The target is large ribosomal subunit protein uL5.

Target sequence: MNRLKEKYVKEVVPALMSKFNYKSIMQVPKIEKIVINMGVGDAVQNPKALDSAVEELTLIAGQRPVVTRAKKSIAGFRLRQGMPIGAKVTLRGERMYEFLDKLISVSLPRVRDFRGVSKKAFDGRGNYTLGIKEQLIFPEIDYDKVNKVRGMDIVIVTTANTDEEARELLALLGMPFQK

Starting nanobody, numbered sequentially along its chain: QVQLVETGGGLVQPGGSLRLSCTASGFTFNVNGERWVRQAPGKGLEWLSGIIFRVGLITYADSVKGRFTISRDNAKNTLYLQMNSLQPDDTAVYFCAALVRIGVYAYIVSNYVDYWGQGTQVTVSS

Every structure here is computed, and every gain, loss or lack of change is likewise an estimate, not a measurement.

What do the binder mutations Arg54Lys and Tyr112Leu do? Arg54, in CDR2, forms a salt bridge with target Asp153, while Tyr112, in CDR3, rests against target Ser118 and Ala121.

Prediction: Modelled affinity falls sharply, and no reliable complex emerges. Lysine keeps the charge and leucine stays hydrophobic, so side-chain shape may matter at either site.

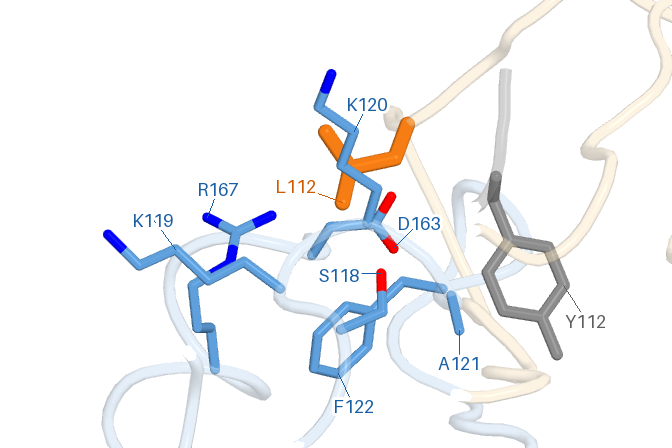
Tyr112Leu overlaid on the parent pose near target Ser118 and Ala121, with the old side chain gray, the new one orange and the target blue. The close-ups each come from a single predicted structure, whose polar contacts are dashed; the text follows the consensus of the predictions, so the two can differ.

How does a design with Asn32Asp and Tyr105Arg fare? Asn32, in CDR1, grazes target Thr129; Tyr105, in CDR3, packs against and hydrogen-bonds to target Asp113 and Arg115.

Prediction: It is expected to bind far worse, and its placement is uncertain. Repulsion between the new arginine and target Arg115 is one possible cause.

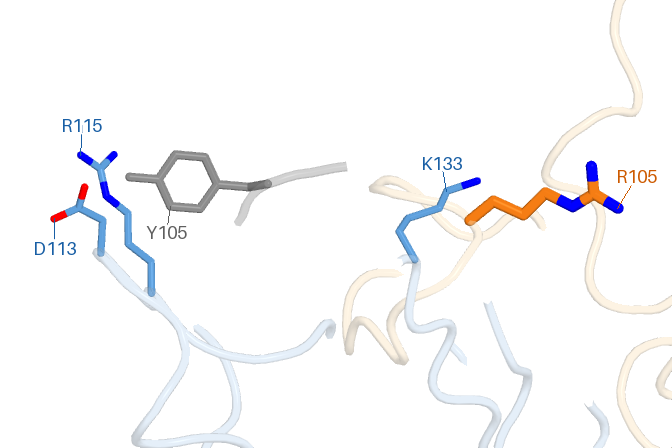
Tyr105Arg overlaid on the parent pose, beside target Asp113 and Arg115.

What if Tyr105Val removes the same ring, while Ile52Tyr enlarges a CDR2 residue lying against target Val155?

Prediction: Computed affinity falls. Tyr52 keeps that contact and adds a hydrogen bond to target Asp123, but Val105 only brushes the target, and binder framework residue Trp47 loses target Gly124. The losses apparently outweigh the gains.

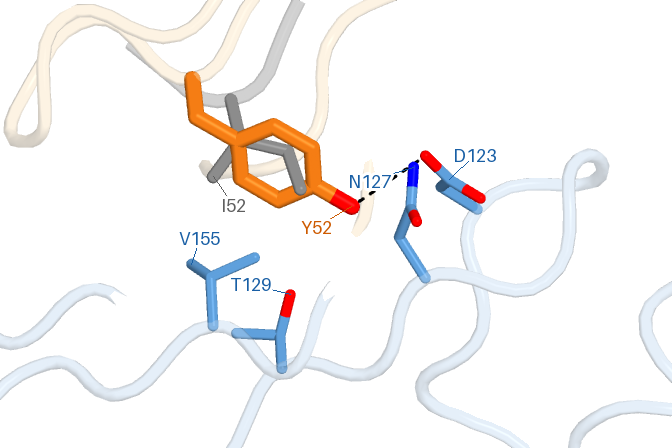
Ile52Tyr with target Asp123 and Val155.

And what happens with Ile52Ser and Tyr105Leu at those same two contacts?

Prediction: The pair is predicted to be severely damaging, with no dependable pose. Serine offers target Val155 less nonpolar surface and leucine cannot make tyrosine's side-chain hydrogen bonds, so both could contribute.

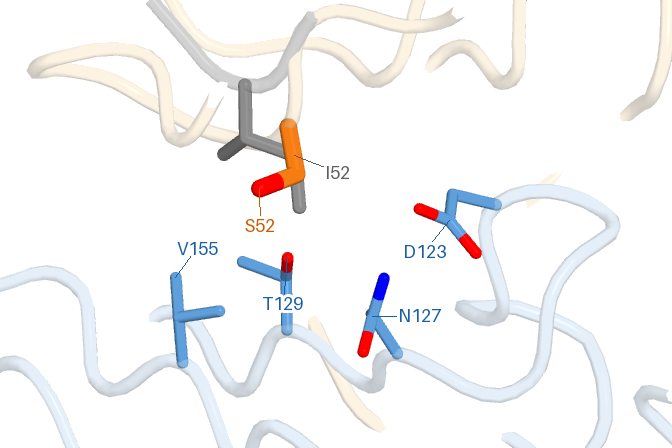
Ile52Ser overlaid on the parent pose, near target Thr129 and Val155.

What follows from Arg35Gly and Tyr107Lys? Arg35, in CDR1, contacts target Asp123. Tyr107, in CDR3, pairs its backbone with that of target Lys133 and leans on target Glu134.

Prediction: Expected affinity drops steeply, leaving the binding mode unresolved. Lost packing at either position could be responsible.

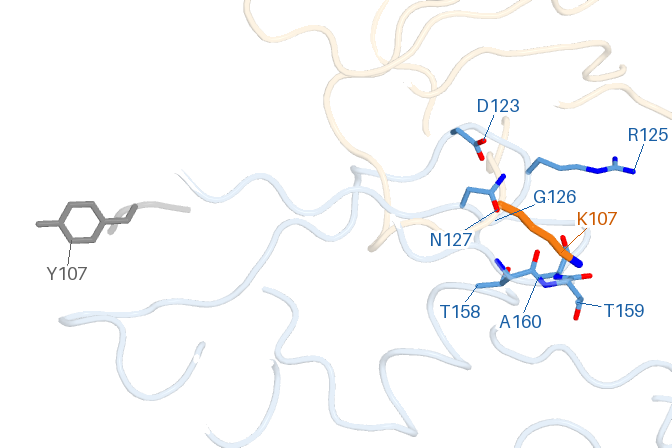
Tyr107Lys overlaid on the parent pose, with target Asp123, Arg125 and Asn127.

What about Asn32Gln with Ser110His? Asn32 lightly touches target Thr129, and Ser110, in CDR3, makes a backbone hydrogen bond to target Gln178.

Prediction: Both together are predicted to be tolerated, without clear benefit, so the parent sequence stays. Gln32 grazes target Asp153, and His110 pairs backbones with target Gly131. The design may simply trade contacts of similar worth.

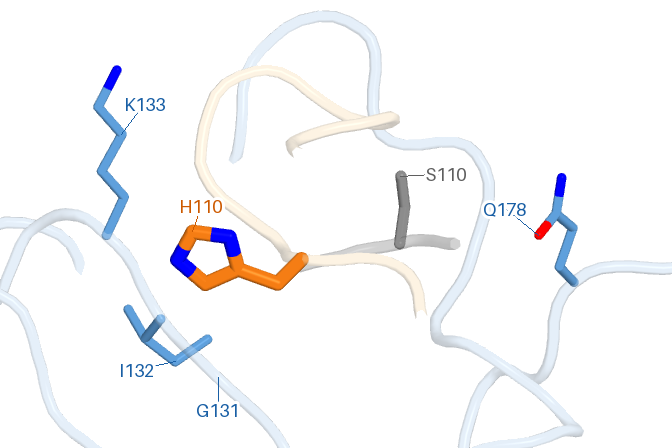
Ser110His with target Gly131 and Gln178.

How do Arg35Thr and Tyr107Gly affect binding, given that the old side chains meet target Asp123 and Glu134, respectively?

Prediction: Computed binding is much worse, with no trustworthy arrangement. Besides removing packing, glycine may loosen the backbone that pairs with target Lys133, though its effect cannot be separated from threonine's.

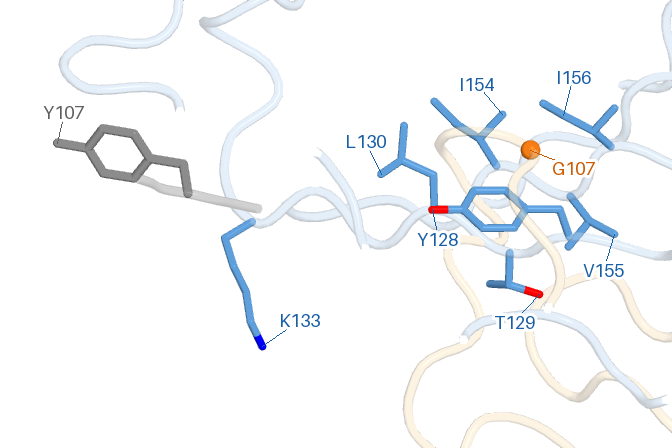
Tyr107Gly overlaid on the parent pose, with target Thr129, Leu130 and Lys133.

What if Arg101Lys accompanies Tyr105Pro? Arg101, in CDR3, forms a salt bridge with target Asp153 near the like charge of target Lys133; Tyr105 engages target Asp113 and Arg115.

Prediction: Modelled affinity plunges, and the nanobody cannot be placed reliably. Proline may distort the loop, and lysine may reproduce arginine's salt bridge poorly.

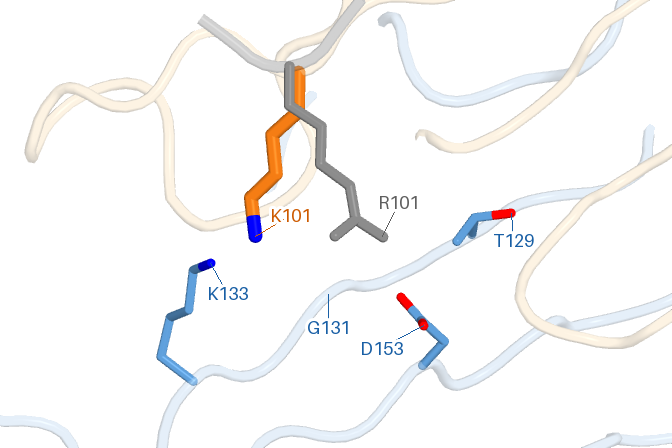
Arg101Lys overlaid on the parent pose, near target Lys133 and Asp153.

What comes of Ala106Leu and Tyr112Thr in CDR3? Ala106 skims target Val111, Arg112 and Asp113, while Tyr112 lies against target Ser118 and Ala121.

Prediction: This design is predicted to bind worse. Both new residues make only glancing contacts, suggesting that leucine's extra bulk does not repay the loss of the ring.

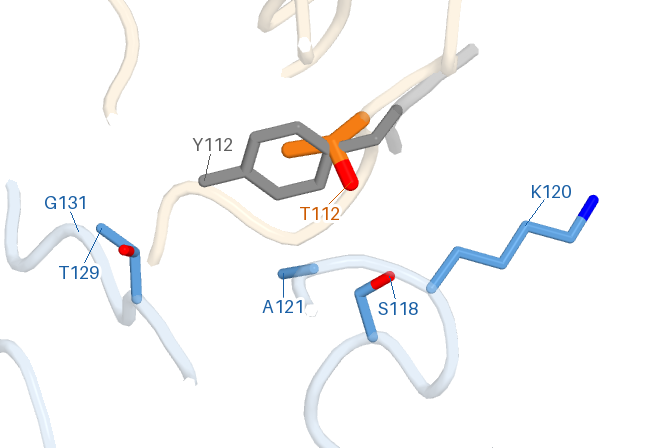
Tyr112Thr with target Ser118, Lys120 and Ala121.

How does Arg54Ser combine with Gly103Asp? Arg54 pairs its charge with target Asp153, whereas Gly103, in CDR3, has no consistent partner.

Prediction: Computed affinity rises, and this design becomes the parent sequence. Ser54 touches the target only lightly, Asp103 settles against target Lys133, and binder Asn32 gains a hydrogen bond to target Thr129. An acid beside lysine plausibly helps, although neither mutation is tested alone.

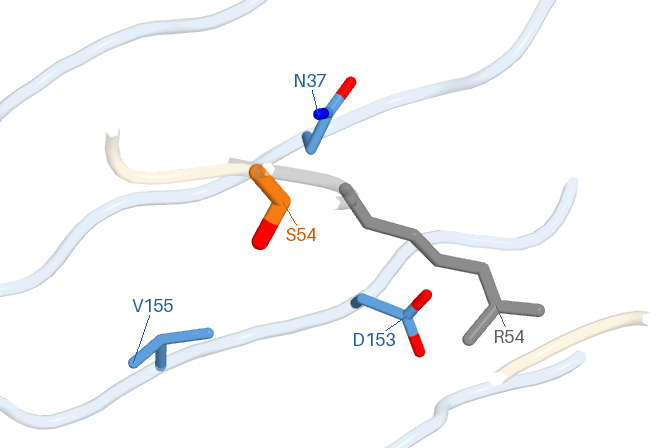
Arg54Ser with target Asn37, Asp153 and Val155.

What do Leu57Arg and Ile108Leu do to this parent? Leu57, in CDR2, brushes target Asn127 and Val157. Ile108, in CDR3, contacts target Val111, Glu134 and Ile137 and pairs backbones with target Lys133.

Prediction: They are expected to be highly damaging, and no convincing pose results. Arginine may be ill suited to the nonpolar surface of target Val157, or leucine's different branching may fit poorly.

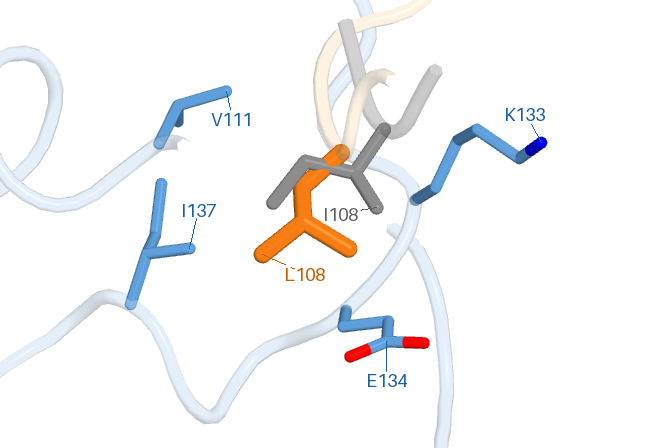
Ile108Leu with target Val111, Lys133, Glu134 and Ile137.

What about the CDR3 neighbours Ser110Tyr and Asn111Asp? Ser110 now pairs backbones with target Gly131, and Asn111 hydrogen-bonds to the backbone of target Ser118.

Prediction: The pair is predicted to be advantageous and joins the parent sequence. Tyr110 keeps the backbone pairing and extends its packing to target Ile132 and Lys133, while Asp111 hydrogen-bonds to target Ser118. Broader coverage of the target strand may explain the gain, but either mutation could contribute.

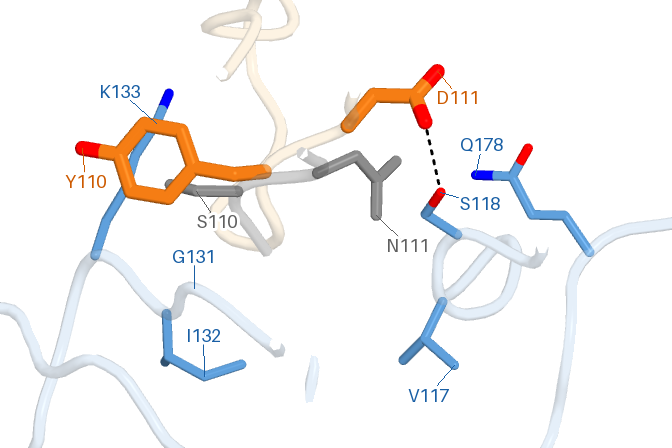
Ser110Tyr and Asn111Asp with target Ser118, Gly131, Ile132 and Lys133.

How does the binder respond to Val55Asn and Tyr107Trp? Val55, in CDR2, sits on target Val35 and Val155. Tyr107 now nestles against target Val111, Phe114 and Arg115, hydrogen-bonding to the target backbone at Arg115 and Gly116.

Prediction: Modelled affinity falls a long way, with no well-defined complex. Asparagine brings polarity to a hydrophobic patch, and tryptophan is bulkier and lacks the hydroxyl; either might spoil the fit.

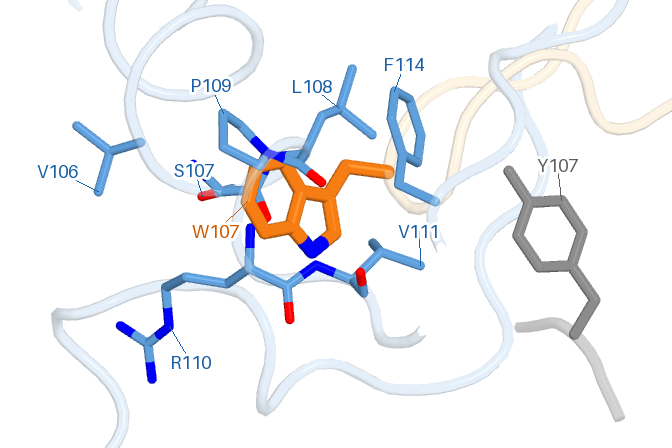
Tyr107Trp overlaid on the parent pose, with target Val111 and Phe114.

What if Ile108Leu is paired with Val109Leu in CDR3? Ile108 contacts target Val111, Lys133 and Glu134, and Val109 meets target Val111 and Val117.

Prediction: Expected affinity holds about steady, and the parent sequence is retained. Binder Leu108 preserves the backbone pairing, while Leu109 reaches target Leu108, Phe114, Leu130 and Ile132. This hydrophobic surface seems to accept different aliphatic shapes, hinting that Leu57Arg drove the earlier loss.

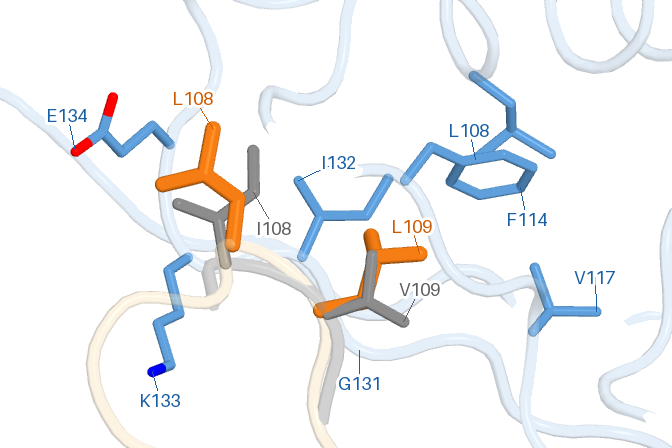
Ile108Leu and Val109Leu with target Phe114, Ile132 and Lys133.

What results from Leu57Glu and Tyr107Ser? Leu57 rests on target Val157, and Tyr107 lies against target Val111, Phe114 and Arg115.

Prediction: Binding is computed to be worse, so neither mutation is kept. Glu57 forms a salt bridge with target Lys33, but Ser107 retains only the backbone hydrogen bond to target Lys133. The new charge pair probably cannot offset the lost packing and hydrogen bonds.

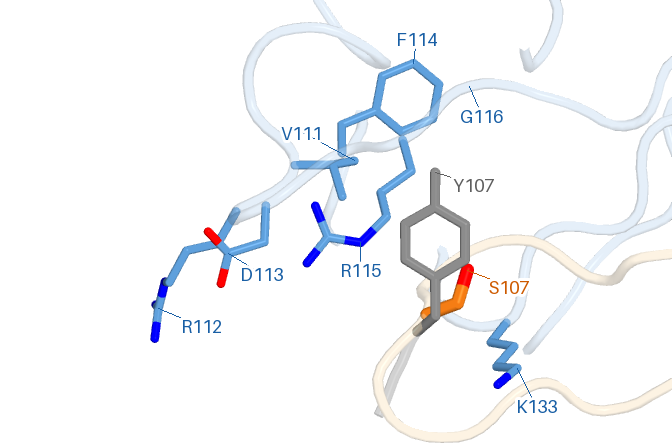
Tyr107Ser with target Val111, Phe114, Arg115 and Lys133.

Which design comes out best overall?

The one carrying Arg54Ser, Gly103Asp, Ser110Tyr and Asn111Asp has a confidently modelled interface and is predicted to bind far better than the starting nanobody.

Its sequence: QVQLVETGGGLVQPGGSLRLSCTASGFTFNVNGERWVRQAPGKGLEWLSGIIFSVGLITYADSVKGRFTISRDNAKNTLYLQMNSLQPDDTAVYFCAALVRIDVYAYIVYDYVDYWGQGTQVTVSS

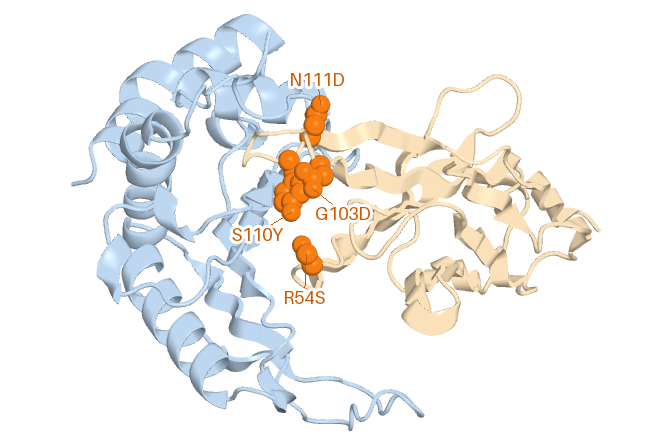
The whole final complex, with the target pale blue, the binder pale orange and the mutated side chains as orange spheres.

What does this target want from a binder?

The predictions favor a CDR3 whose residues 108 and 110 pair backbones with target Lys133 and Gly131. Around that anchor they favor tyrosines at 107, 110 and 112 and aliphatic side chains at 108 and 109. Binder Arg101 and Asp103 supply opposite charges for target Asp153 and Lys133, while binder Ser54 and Asp111 add hydrogen bonds. Hydrophobic Ile52, Val55 and Leu57 in CDR2 cover target Val35, Val155 and Val157, and binder Arg35 and Trp47 hold the target loop around Asp123.

The predictions disfavor designs that replace binder Arg35, Tyr105, Tyr107 or Tyr112, or put polar or charged groups at 52, 55 or 57, even when a new hydrogen bond or salt bridge appears. Because the mutations all come in pairs, each single-position preference remains an inference.